Student: The target is a phage tail assembly protein from Xanthobacter, possibly just one domain of it.

Target sequence: MASTTITLDEPVLGHGGEIRTLTVREPKGHEFFEFGEPFSHARNPDGTIYSIEIDGVLKKYVAACVENAGEPELMRLCLADAMAVKDAVLGFFTGARLKNSAKSATS

Starting minibinder: NNEDEDEEDYFWAAEAMMRMIRGGNVNFDDLVAVVRKMSPRTIRQLFAQFADHPDLVREVRRRL

This is the structural model for those sequences.
């Protein structure tokens, strides 16, 4: 199971002491079936592409996938660290989508 | 080429390239495989979007 480690700009106090890093694991298939898509993509009028985050869904993945911190610690993250956690979760979805699309390239 | 599949492939290829620019880890073989699926027109559009990162565009183009 893939994971990524985030070094916090501002460590937070956790149950077992100070937390200086967060471990974010890849979401599991059953979580995807239950929570759904955490973001989608859309096209600007000029044809460029941007992503729209689905905050309610993304929050569920953050809570489930951060292995060494719970909601109290996550609620105390500074803005930059909170954004890094969200990005780590979204990165796993981009990677999975790319992989699946690459597998269909044989047709 | 299916235009709906081209559009979705473009979205994920573009997202992957943006992550690489930010220093994110992306499976480069998967990216190249997806880009190969797209029509030449869509590939040109993708590379135009990332024209300000010519080293990345050149590396992907070399693998096509």

Tutor: All the structures and changes in binding here come from computation, not measurement.

Student: The first step is K37R, in the binder's second helix. What happens?

Tutor: The predicted effect is negative, so the starting design remains the incumbent. Binder K37 hydrogen-bonds to target S101 and S104 and to the S101 backbone, while resting against A105. Arginine keeps only the backbone bond and the A105 contact. The charge is unchanged, so lysine's compact tip probably suits these serines better.

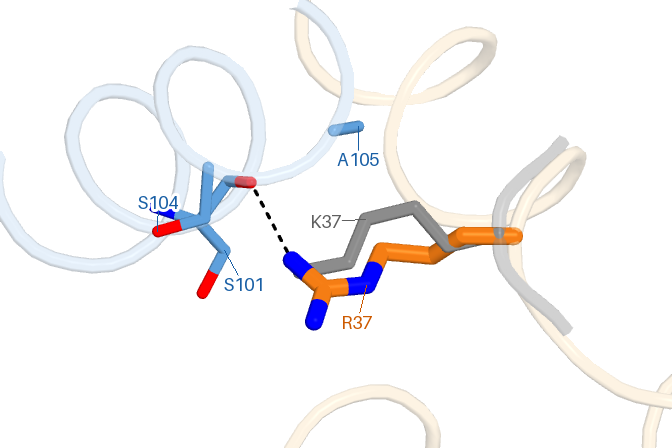
K37R is shown with target S101, S104 and A105, with the old side chain gray, the new one orange and target residues blue. These views use one predicted model apiece and draw its polar contacts as dashes; the description keeps to bonds found in a majority of the models.

Student: What about A14I, in the first helix?

Tutor: The predicted effect is neutral, and we keep alanine. It has no lasting contact with the target, and isoleucine only grazes target I49. Binder F11 also picks up target S51, but these additions seem too marginal to matter.

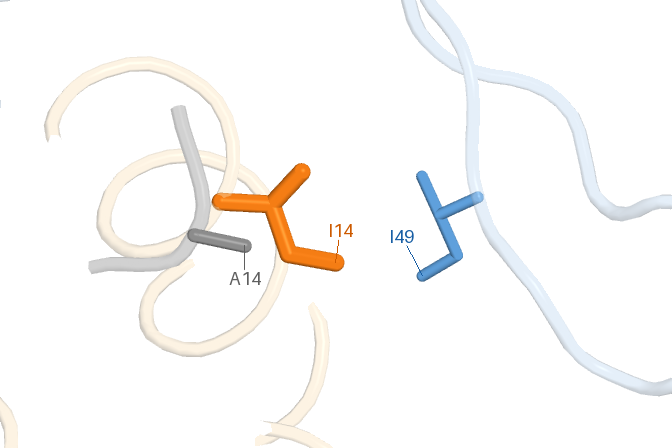
A14I is shown beside target I49.

Student: And F11M, a turn earlier?

Tutor: Again the predicted effect is neutral, and the incumbent stays. Methionine lies against target H41 and I49 just as phenylalanine does, suggesting that this strand surface accepts a nonpolar group without needing a ring. New hydrogen bonds, from binder E15 to target H41 and from binder Q49 to the target I49 backbone, bring no clear benefit.

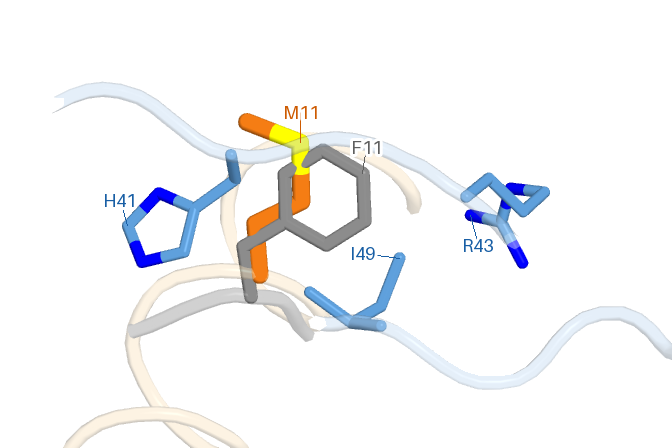
F11M is shown with target H41, R43 and I49.

Student: How does A16W, also in the first helix, fare?

Tutor: Its predicted effect is negative, so it is dropped. Alanine touches target L98, while tryptophan spreads across T94, G95 and L98. More contact need not mean a better fit: the large ring may crowd the target's helix.

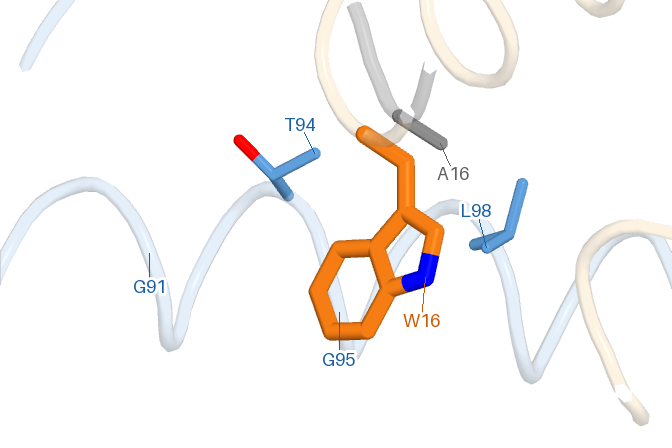
A16W is shown with target G91, T94, G95 and L98.

Student: Next come two replacements together, E15D and, in a binder loop, V26I.

Tutor: This pair has a positive predicted effect and gives us a new incumbent. Binder E15 hydrogen-bonds to target S51, whereas the shorter aspartate lies against target T94 and bonds there instead. V26 skims target L98, and the longer isoleucine brushes T94 as well. Binder F11 also gains target S51, and binder R19 gains target L90. A snugger fit around T94 is plausible, but neither replacement can take the credit alone.

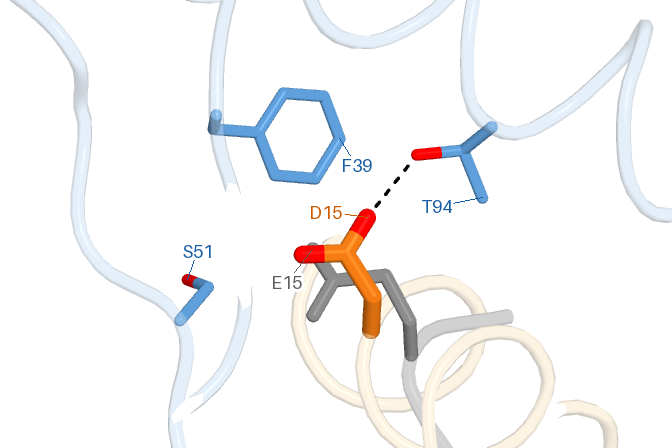
E15D is shown with target F39, S51 and T94.

Student: What does N25R do in that loop?

Tutor: It comes out neutral in predicted effect and isn't kept. Neither side chain holds on to the target, so the added charge apparently finds no partner.

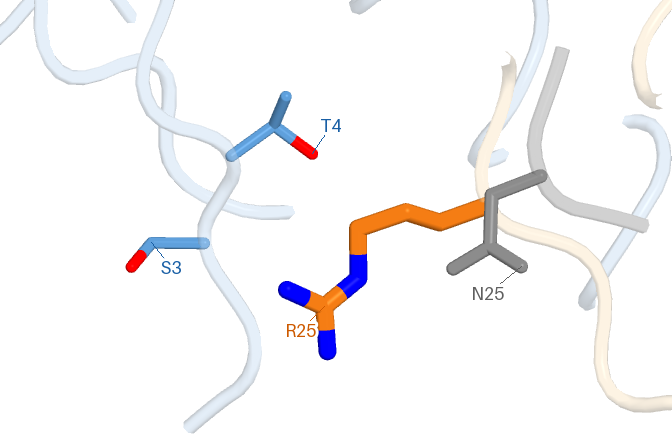
N25R is shown with target S3 and T4.

Student: Suppose we combine F11I with A33T, in the second helix.

Tutor: The predicted effect is positive, and both join the incumbent. Isoleucine keeps phenylalanine's contacts with target H41 and I49 but gives up S51. Threonine sits against target A102, as alanine does. Binder R19 loses a hydrogen bond to the target D87 backbone. These contacts don't explain the gain, and either replacement could be responsible.

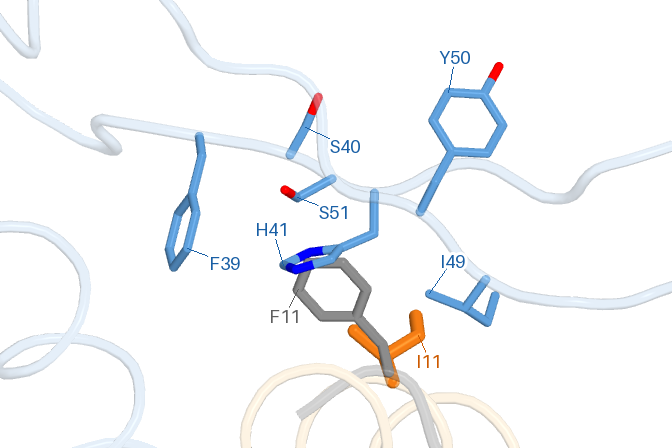
F11I is shown with target F39, S40, H41, I49, Y50 and S51.

Student: How about R19Q with K37N, both on binder helices?

Tutor: Together they have a negative predicted effect, and the incumbent stands. Binder R19 stretches along target L90, G91 and T94 and hydrogen-bonds to T94; glutamine merely touches T94. Asparagine at 37 keeps target A105 but loses the bonds to S101 and S104. Both shorter, uncharged side chains seem to lack the reach, and new contacts from binder D30 to target K99 and binder L31 to target L98 don't compensate.

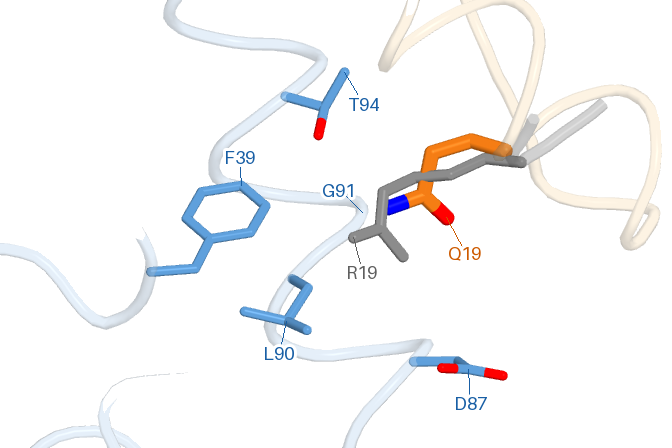
R19Q is shown with target F39, D87, L90, G91 and T94.

Student: Then E7I in the first helix, with D30E in the second?

Tutor: The predicted effect is strongly negative, so neither is kept. Binder E7 forms a salt bridge with target R43, which isoleucine exchanges for nonpolar contact with target H41 and I49. D30 rests against target L98 and A102, but the longer glutamate settles on nothing. Binder I26 also loses target T94. The broken charge pair, the loosened second helix or both could be the cause.

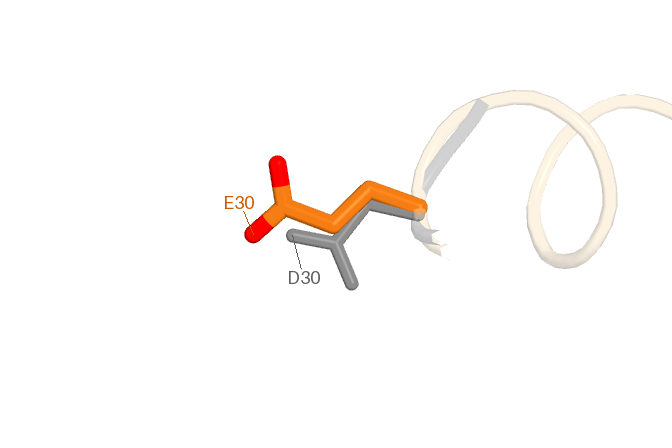
D30E is shown with the old binder laid onto the new pose and no target residue near enough to draw.

Student: Back at binder position 16, what comes of A16L?

Tutor: A strongly negative predicted effect, and it is discarded. Alanine fits against target L98, but with leucine the binder can't be placed reliably, so there are no new contacts to read. Crowding is a reasonable guess, though size can't be everything, since the bigger tryptophan still allows a modelled complex.

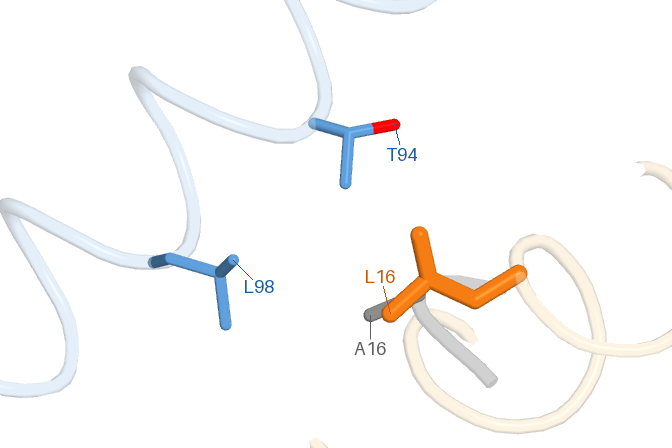
A16L is shown with target T94 and L98.

Student: What if Y10T is paired with Q49L, in the third helix?

Tutor: For that step the predicted effect is negative, leaving the incumbent in place. Binder Y10 leans on target I49, while binder Q49 touches target T48 and hydrogen-bonds to the target I49 backbone. Neither new residue keeps a stable contact. Threonine is probably too short, and leucine's side chain cannot hydrogen-bond. Binder R19 regains the target D87 backbone and binder D30 reaches target K99, but that is not enough.

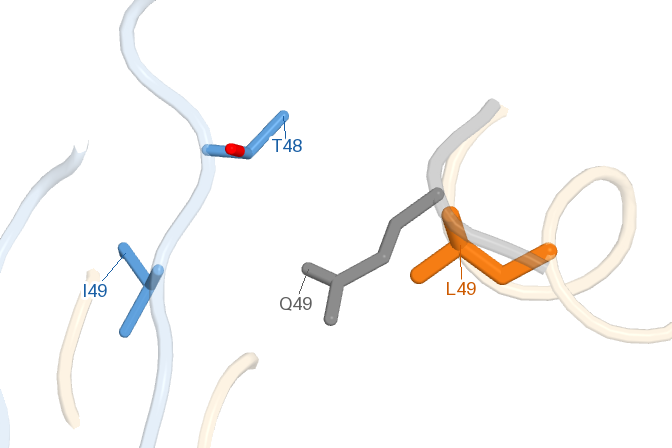
Q49L is shown with target T48 and I49.

Student: And A16G?

Tutor: Here the predicted effect is positive, and glycine enters the incumbent. It only brushes target T94 and L98, where alanine presses on L98. Meanwhile binder A14, D30 and L31 gain target I49, K99 and L98 respectively, although binder I11 loses I49. Glycine usually destabilizes a helix, but removing the methyl may let the surrounding residues settle closer. This replacement comes alone, so the gain belongs to it.

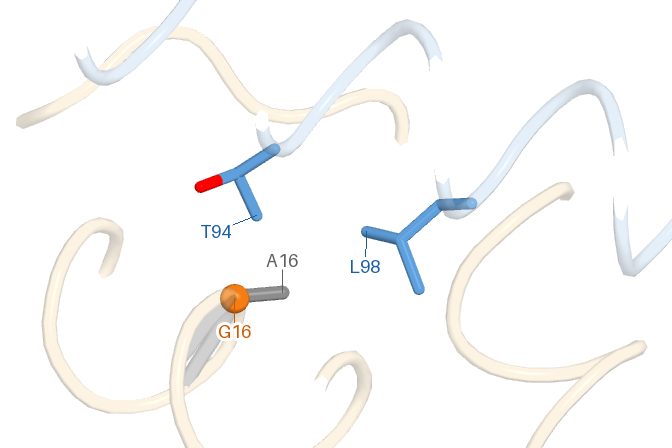
A16G is shown with target T94 and L98.

Student: Where does E7M with R22Y, at opposite ends of the first helix, take us?

Tutor: To a strongly negative predicted effect, so the incumbent is unchanged. The salt bridges from binder E7 to target R43 and binder R22 to target D87 both vanish. Methionine touches target I49, and tyrosine finds no regular partner. Binder Y10 and A14 lose I49, and binder D15 loses a bond to target H41, though binder I11 and R19 recover I49 and the D87 backbone. The charge pairs may hold this helix in register.

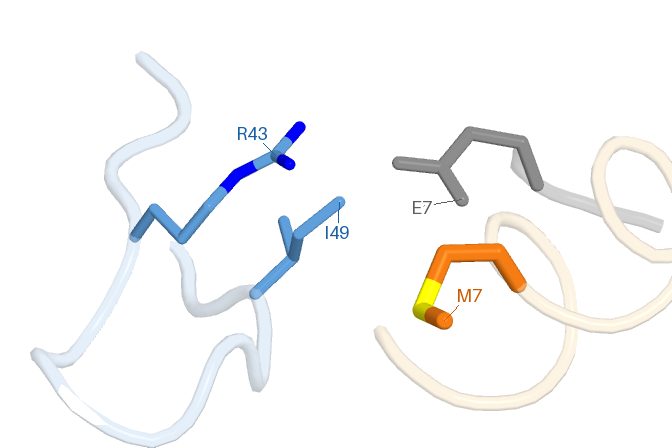
E7M is shown with target R43 and I49.

Student: What about Y10K together with D30P?

Tutor: Their predicted effect is strongly negative, and both are dropped. In the incumbent, binder Y10 covers target I49, and binder D30 meets target L98, K99 and A102. The variant has no trustworthy bound arrangement. Lysine puts a charge by a nonpolar residue and proline can disturb a helix, so either might be to blame.

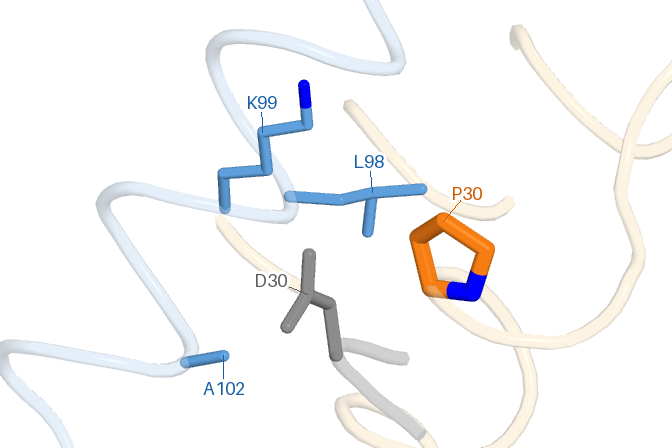
D30P is shown with target L98, K99 and A102.

Student: Next is R22M with I26R.

Tutor: This too is strongly negative in predicted effect, and we keep the incumbent. Methionine just skims target D87 and cannot reproduce arginine's salt bridge. Binder I26 nestles against target T94, a contact the charged replacement fails to keep. Binder R19 gains target F39 but loses its bond to T94, and binder D9 and K37 each lose a bond to target S101. The disturbance appears to spread well beyond the replaced residues.

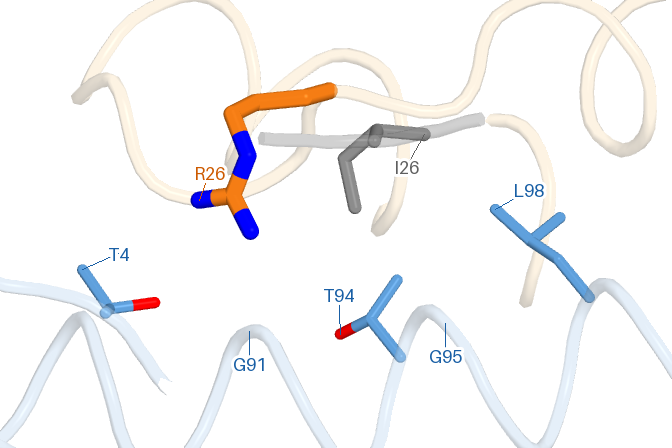
I26R is shown with target T4, G91, T94, G95 and L98.

Student: How do D15I and D30Q do?

Tutor: The pair's predicted effect is strongly negative, so it goes no further. Binder D15 fits against target H41 and T94 and hydrogen-bonds to both, which an isoleucine side chain cannot do. Glutamine lengthens binder D30 and removes its charge near target K99. The complex is too uncertain to show which matters more.

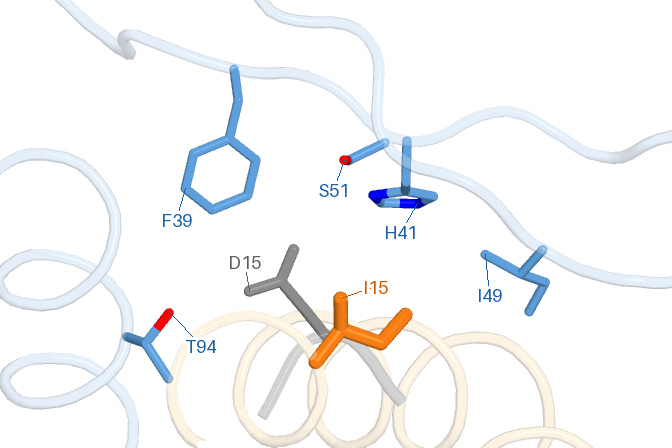
D15I is shown with target F39, H41, I49, S51 and T94.

Student: And D9E with R22I, both in the first helix?

Tutor: Once more the predicted effect is strongly negative, and the incumbent holds. Binder D9 hydrogen-bonds to target S101, and binder R22 pairs with target D87. No dependable placement emerges for the variant. Isoleucine can't form the salt bridge, and glutamate's extra length might spoil the serine bond, but that is inference.

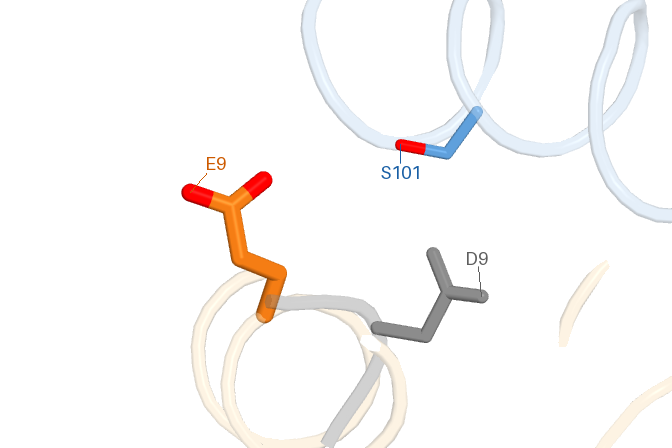
D9E is shown beside target S101.

Student: What does G16T do?

Tutor: It has a strongly negative predicted effect and is not adopted. Binder G16 lightly touches target T94 and L98, whereas threonine leaves the binder's placement unresolved. A side chain that branches close to the backbone probably needs room that isn't there.

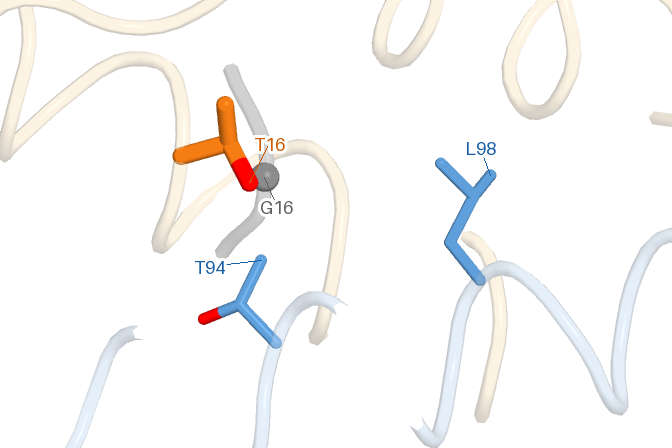
G16T is shown with target T94 and L98.

Student: Which design is best overall?

Tutor: The incumbent carrying F11I, E15D, A16G, V26I and A33T. Its predicted binding is far better than the starting design's, and its interface is modelled with confidence.

Final sequence: NNEDEDEEDYIWAADGMMRMIRGGNINFDDLVTVVRKMSPRTIRQLFAQFADHPDLVREVRRRL

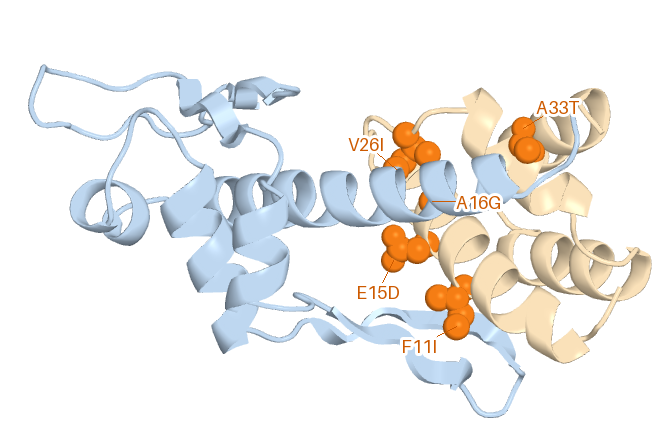
The whole final complex is shown with the target pale blue, the binder pale orange and the side chains that differ from the start as orange spheres.

Student: So what does this target want from a binder?

Tutor: The predictions favor a close fit along the target helix around T94 and L98. The clearest preference is glycine at binder position 16, ahead of alanine, with tryptophan, leucine and threonine best avoided. Nearby, the favored design has a short hydrogen-bonding D15 at target H41 and T94, a long R19 along L90 and T94, and a nonpolar I26 on T94. Binder W12, never varied, spans target F39, H41, T94, R97 and L98.

Farther along that helix, binder D30, L31, T33 and V34 cover the stretch from target L98 to A102, and binder D9 bonds to S101. At binder position 37, lysine is preferred to arginine for meeting target S101 and S104.

On the target's strands, the predictions favor nonpolar cover for H41 and I49 from binder Y10, I11 and A14, with some latitude at 11, plus binder Q49's amide for the target I49 backbone. Flanking the site, binder E7 and R22 supply opposite charges for target R43 and D87.

Every step that removes either salt bridge or replaces D30 has a strongly negative predicted effect, although each includes another replacement. The predictions therefore favor keeping those residues, preserving the hydrogen bonds and adding no bulk where the helices meet.